Our target is a bacterial DUF6933 domain-containing protein, with this sequence: MIFRLTQKLAKKVKLPKLQALPTGQNPFIDWTAHLFRAERAQYIIVTNTASLYSLIMHGRGITDDNELIQRTLAFMREYMVDDGCEFLYRRLIAPDSGIVTFAKATNRRVMGSMNELILQARFYLTERRLSVFETSQYINETPMSYLDYNNPKEAFRLLKVTE

We start from this minibinder: GDELEREVDELVAALERGDDPDDLRRRVIATVRKIVQLDSAAEQYALFMQIKPGLQVSNRGGNKGLKRSVFANPEFSAMYRQISTAYAALLQ

Backbone model:
């Protein structure tokens, strides 16, 4: 499983300087994560690199790599159960979740798309006072130019393992 | 002001009803043109974000065609970027 981190998030979880890694054959296990603020609170967005399918989590209390991994996997399972795609988690994510590799986030288009989603997340969290769970639901329905104006939820469900 | 807010409310209701897609596309673009004329970046973004959920609902039959035709429209894309950029600058 690959977690691609921005420098700020890598520092927060006390990781050394990270290297870029190529894309693997299973897009369900390739995620990019970024740290952001909304008002006085820290949040983490965890985004499937290929589909932009995104999870907003509270950043409070995540201070090392093991806590990041455990919180992300727990939230991912809970969210995907509610989103009607637990079978994708169980079949395509969970089997590879025992070994996590950290990499540098380097894809400019993915990062730009994540910044678009973060702006909306900041609005939902502060002006609408939505939960991280509700915020994740709303942003995953955003038509994205990166996805030829499909939304991240649709794109995630269409992913295929190549081999 | 109040007139634009009522226009936005009526448009949101029309999106929820699933009115004619060609009329909805024209009304969304026309209403967002008025939104970008407001002085307040916070008000612009708040009114836009009232409209956006109705555009992006994926489970209403032909709504996928509506959301794509609006979001891919060059004028709408420019206005969306303008509103978003102004809001991002406000939050810095």
């Amino acid at each position: 499983m690959i977690f691609r981190l921005t420098q700020k998030l890598a520092k927060k979880v006390k990781l050394p300087k990270l290297q870029a890694l190529p894309t693997g054959q299973n897009p369900f296990i390739d995620w990019t994560a970024h740290l952001f603020r909304a008002e006085r609170a820290q949040y983490i967005i965890v985004t499937n690199t290929a589909s932009l399918y995104s999870l907003i989590m509270h950043g409070r209390g995540i201070t090392d790599d093991n806590e990041l991994i455990q919180r992300t996997l727990a939230f991912m399972r809970e969210y995907m159960v509610d989103d009607g795609c637990e079978f994708l988690y169980r079949r395509l994510i969970a089997p590879d979740s025992g070994i996590v590799t950290f990499a540098k986030a380097t894809n400019r288009r993915v990062m730009g798309s994540m910044n678009e989603l973060i702006l909306q997340a900041r609005f939902y969290l502060t002006e609408r006072r939505l939960s991280v769970f509700e915020t994740s639901q709303y942003i995953n329905e955003t038509p994205m130019s990166y996805l030829d104006y499909n939304n991240p939820k649709e794109a995630f469900r269409l992913l295929k393992v190549t081999e | 002001g109040d007139e634009l807010e009522r226009e936005v409310d009526e448009l949101v209701a029309a999106l929820e009803r699933g009115d004619d897609p060609d009329d909805l596309r024209r009304r969304v673009i026309a209403t967002v043109r008025k939104i970008v004329q407001l002085d307040s970046a916070a008000e612009q973004y708040a009114l836009f974000m009232q409209i956006k959920p109705g555009l992006q609902v994926s489970n209403r039959g032909g709504n996928k065609g509506l959301k794509r035709s609006v979001f891919a429209n060059p004028e709408f894309s420019a206005m969306y970027r303008q509103i978003s950029t102004a809001y991002a600058a406000l939050l810095q």

Every structure and effect described here is a model's prediction, and none has been measured.

Our first mutant is Lys64Arg, in a binder loop where the lysine has no lasting contact with the target. With this substitution, the binder is expected to bind less tightly. The arginine finds no partner either, and although binder Gln56 gains a hydrogen bond to the backbone of target Glu141, the contacts don't explain the loss. The starting design remains our template, the best design so far.

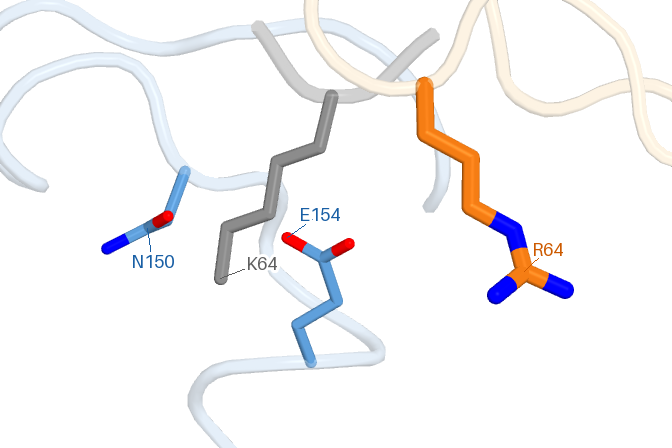
Lys64Arg, with the old side chain in gray, the new one in orange, and target Asn150 and Glu154 in blue. The close-ups each come from a single predicted structure, whose polar contacts are dashed; the description keeps to bonds found in a majority of the models.

Next comes Val28Ser, in the binder's second helix, where the valine doesn't engage the target. In terms of predicted binding, this is an improvement, and it becomes the template. The serine also stays out of contact, while binder Gln56 loses its hydrogen bond to the backbone of target Tyr138. Any benefit is presumably indirect.

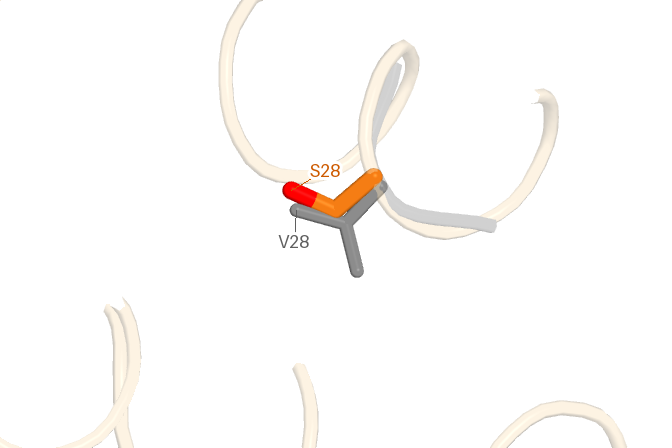
Val28Ser, with no target residue near enough to draw.

Val57Ala shortens a side chain in the third helix that only grazes target Glu141. Per the model, binding moves neither up nor down to speak of, so we keep the valine. Alanine makes no stable contact, which suggests that the glancing touch is worth little.

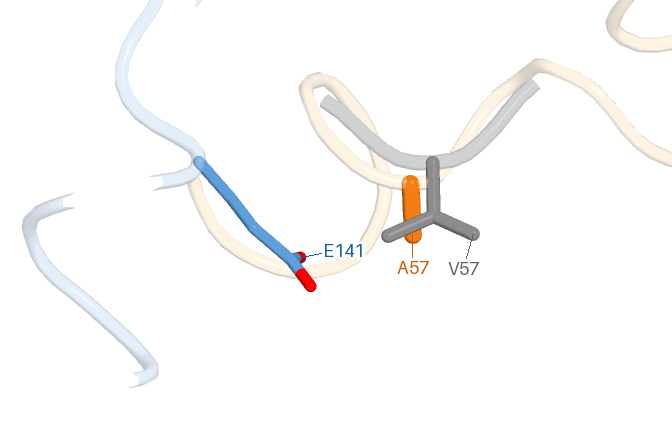
Val57Ala beside target Glu141.

In the same helix, Lys52Arg replaces a lysine that hydrogen-bonds to target Gln120 and Thr142. The modelled complex holds together far less tightly than the template's. Arginine gives up both bonds and forms a salt bridge with target Glu116. The charge is unchanged, so what probably matters is where lysine places its amino group.

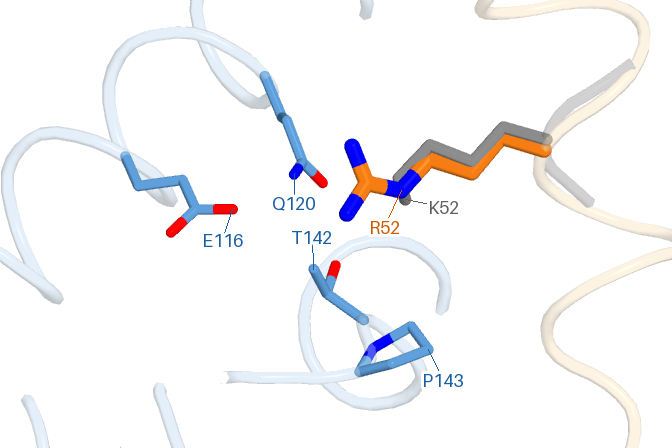
Lys52Arg with target Glu116, Gln120, Thr142 and Pro143.

Now take Lys67Tyr, in the fourth helix. This lysine lies against target Pro143 and forms a salt bridge with target Glu154. The substitution is predicted to be highly detrimental to binding. Tyrosine still rests on the proline and hydrogen-bonds to the glutamate, and binder Arg68 gains contact with target Tyr149. These contacts hardly explain so large a loss; perhaps the bulky, rigid ring fits poorly.

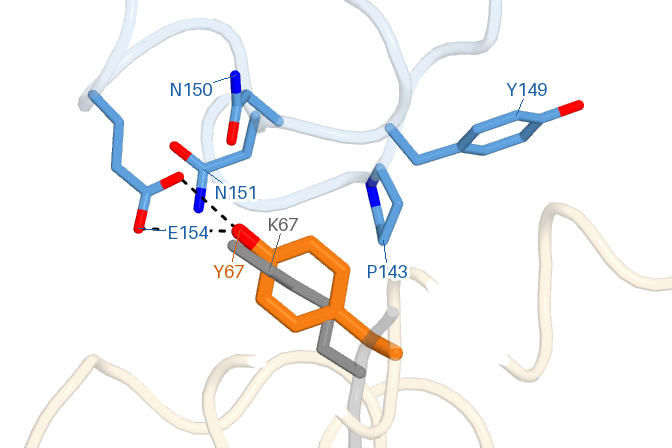
Lys67Tyr with nearby target residues, including Pro143, Tyr149 and Glu154.

Back in the third helix, Gln56Glu alters a glutamine that sits against target Glu141 and Pro143 and, in this template, hydrogen-bonds to the Glu141 backbone. With glutamate, the binder is expected to bind much less tightly. The local packing survives, but the hydrogen bond goes, and binder Tyr80 no longer leans on target Glu116. A likely cause is that we have traded a neutral hydrogen-bond donor for a negative charge right beside another.

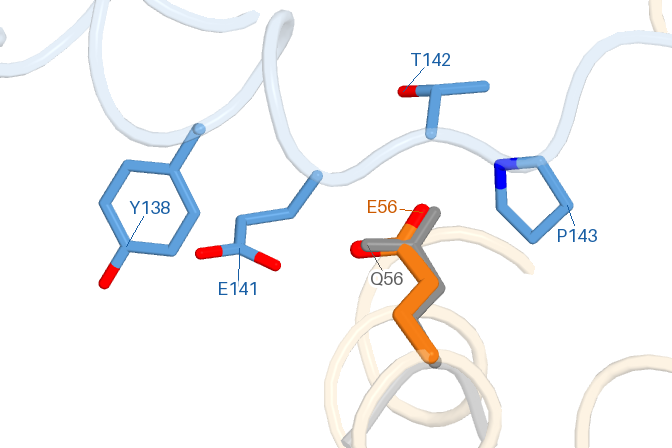
Gln56Glu with target Tyr138, Glu141, Thr142 and Pro143.

Lys52Asn returns us to the lysine that bonds to target Gln120 and Thr142. For predicted binding, it is a large step backward from the template. Asparagine merely brushes those residues and target Pro143, though binder Arg68 picks up target Tyr149. Asparagine seems too short to make lysine's bonds, while arginine seems too long or broad.

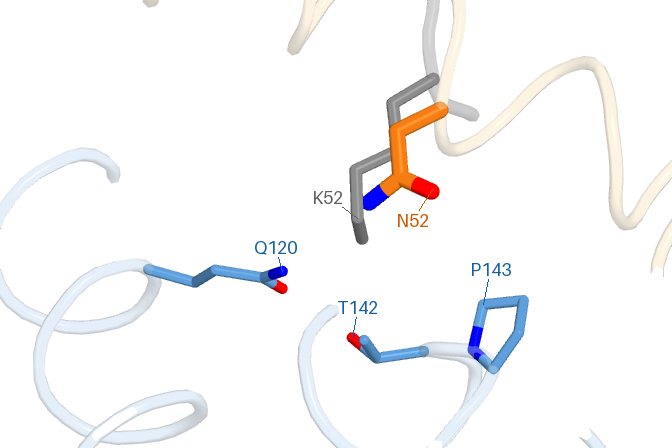
Lys52Asn with target Gln120, Thr142 and Pro143.

Lys64Arg now comes up again, this time on the template carrying Ser28, where the loop lysine still has no target partner. Computed binding stays about level, and the template is unchanged. Arginine again makes no lasting contact, so it helps in neither background.

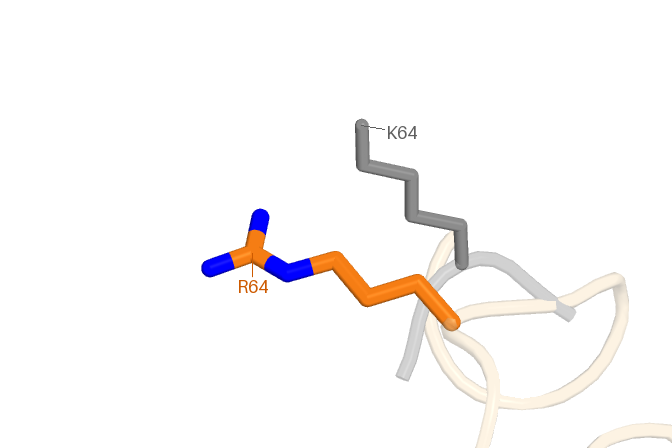
Lys64Arg, with no target residue within drawing range.

In the fifth helix, Tyr87Val removes a ring that lies against target Leu119 and Phe123. This mutant's complex is predicted to be far weaker than the template's. Valine scarcely reaches Leu119 and misses Phe123. Binder Ala88 also loses contact with Leu119, as does binder Leu91 with target Arg122, although binder Gln56 regains its bond to the target Tyr138 backbone. The large ring probably seats this end of the helix on the hydrophobic patch.

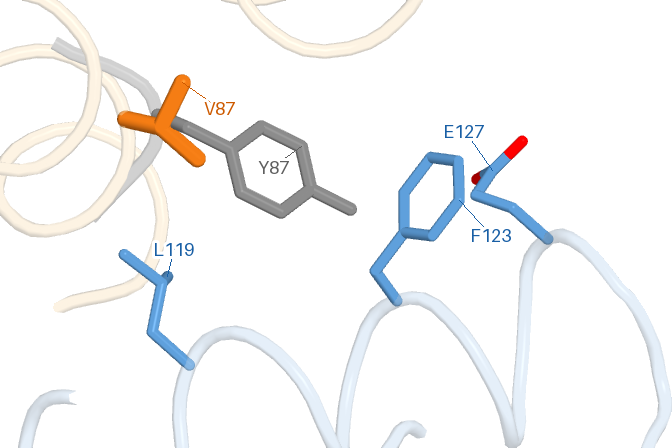
Tyr87Val with target Leu119, Phe123 and Glu127.

Lys67Asn puts a short amide in place of the lysine that touches target Pro143 and pairs with target Glu154. It is predicted to harm binding. The salt bridge disappears and asparagine only skims the proline, while binder Arg68 again meets target Tyr149. Plausibly, this small polar residue gives up both of lysine's interactions and offers little in return.

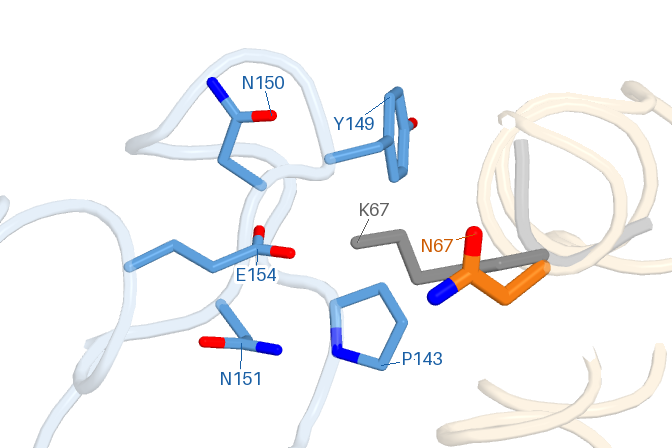
Lys67Asn with nearby target residues, including Pro143, Tyr149 and Glu154.

Tyr87Gln again replaces the ring that covers target Leu119 and Phe123. With it, we expect the binder to hold far less tightly. Glutamine keeps the contact with Leu119 but not Phe123, and binder Tyr80 loses its packing against target Glu116. Both replacements at position 87 lose Phe123, which points to the value of aromatic packing there.

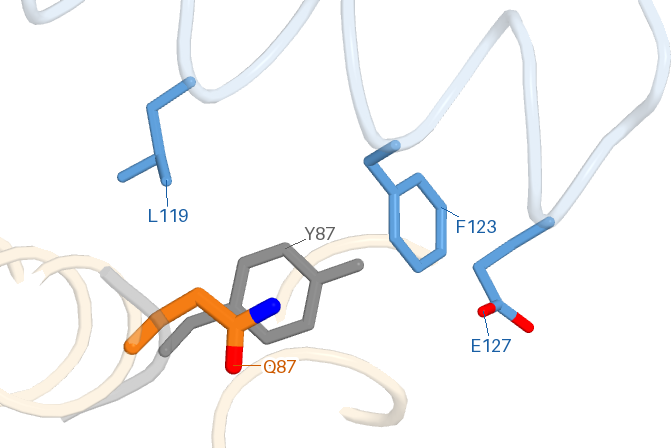
Tyr87Gln with target Leu119, Phe123 and Glu127.

Lys67Ile puts a branched hydrocarbon in place of the lysine that spans target Pro143 and Glu154. In modelled binding it improves on the template, and we carry it forward alongside Ser28. Isoleucine rests on the proline without any salt bridge. Elsewhere, binder Lys52 adds packing against target Gln120 and a hydrogen bond to target Tyr124, and binder Ala46 gains a backbone hydrogen bond to target Arg128. Binder Gln56 and Phe71 lose their contacts with target Pro143 and Tyr149, respectively.

So the salt bridge appears dispensable. Given tyrosine and asparagine, the likeliest reading is that the proline suits a medium-sized aliphatic partner, a role that lysine's carbon chain partly fills.

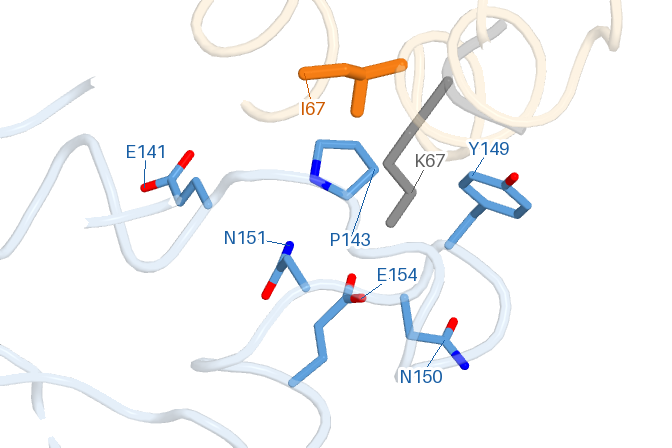
Lys67Ile with nearby target residues, including Glu141, Pro143, Tyr149 and Glu154.

Ala46Ile enlarges a third-helix residue that touches target Phe123 and makes that backbone bond to Arg128. Per the model, binding neither rises nor falls appreciably, so alanine stays. Isoleucine still touches Phe123, and the bond to Arg128 now comes from the backbone of binder Met49, perhaps an even trade.

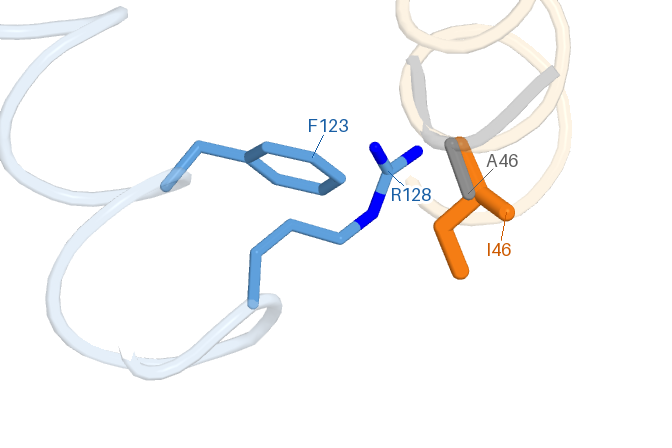
Ala46Ile with target Phe123 and Arg128.

Ala46Tyr brings a ring to the same spot, where alanine meets target Phe123 and Arg128. The predicted complex is about as tight as the template's, and we keep the template. Tyrosine lies against Phe123 but loses the backbone bond. Apparently there is room here, but no net reward for filling it.

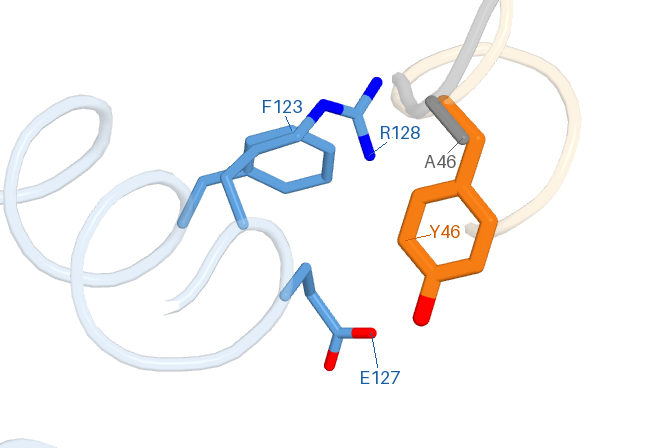
Ala46Tyr with target Phe123, Glu127 and Arg128.

Further along the third helix, Arg60Gly removes a side chain that lies along target Glu141 and forms a salt bridge with it. This substitution is predicted to be very damaging to binding. Glycine makes no stable contact, and other binder contacts go too: the Lys52 bond to target Tyr124, the Gln56 packing against Glu141, and the Ser77 bond to target Tyr149. Binder Phe71 does regain Tyr149. The lost charge pair probably matters, and glycine may also loosen the helix.

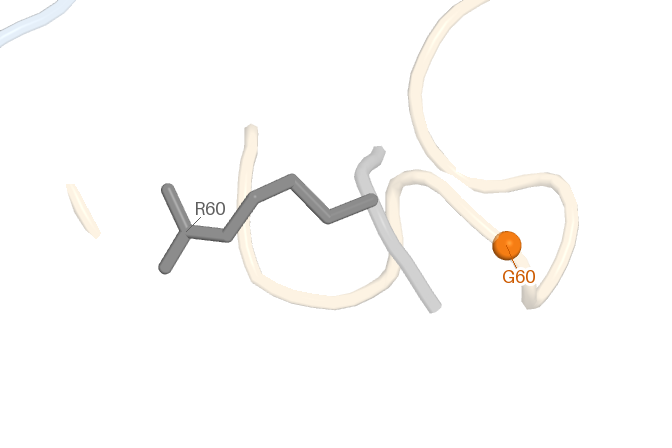
Arg60Gly, with the old binder laid onto the new pose and no target residue close enough to draw.

Ala46Ser adds a hydroxyl to the alanine that contacts target Phe123 and Arg128. With serine, the binder is expected to bind about as tightly, so the template stands. Both contacts persist, and this position seems tolerant of size and polarity alike.

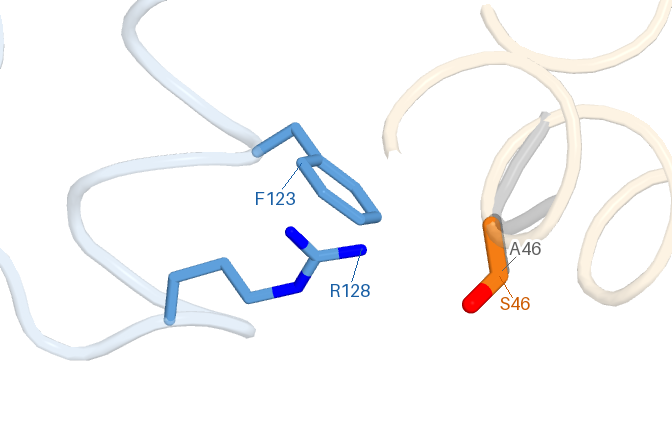
Ala46Ser with target Phe123 and Arg128.

Our best design therefore carries Val28Ser and Lys67Ile. It is predicted to bind far better than the starting design, and its interface is modelled with confidence. Here is its sequence: GDELEREVDELVAALERGDDPDDLRRRSIATVRKIVQLDSAAEQYALFMQIKPGLQVSNRGGNKGLIRSVFANPEFSAMYRQISTAYAALLQ

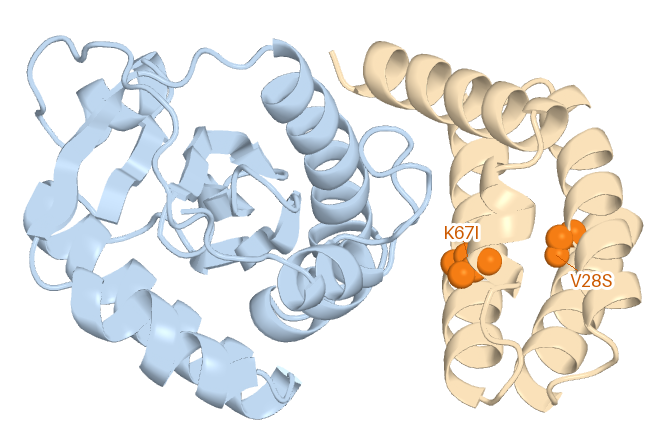
The final complex, with the target in pale blue, the binder in pale orange, and the side chains changed by Val28Ser and Lys67Ile as orange spheres.

What, then, does this target want from a binder? The predictions favor an aromatic ring at binder position 87, covering target Leu119 and Phe123, and a medium-sized aliphatic residue such as isoleucine at 67, against target Pro143. They favor lysine at 52, to reach target Gln120, Tyr124 and Thr142. Facing target Glu141, they favor a neutral glutamine at 56 and a positive arginine at 60. Binder Tyr45, Met49, Arg68, Phe71 and Tyr80 also line the interface, though no mutant tests them. Serine is preferred to valine at 28 for reasons the contacts don't reveal, while the substitutions at 46, 57 and 64 bring no gain.

The predictions argue against shrinking the ring at 87, changing the reach of 52, placing an acid at 56 or glycine at 60, and using a bulky ring or a short amide at 67.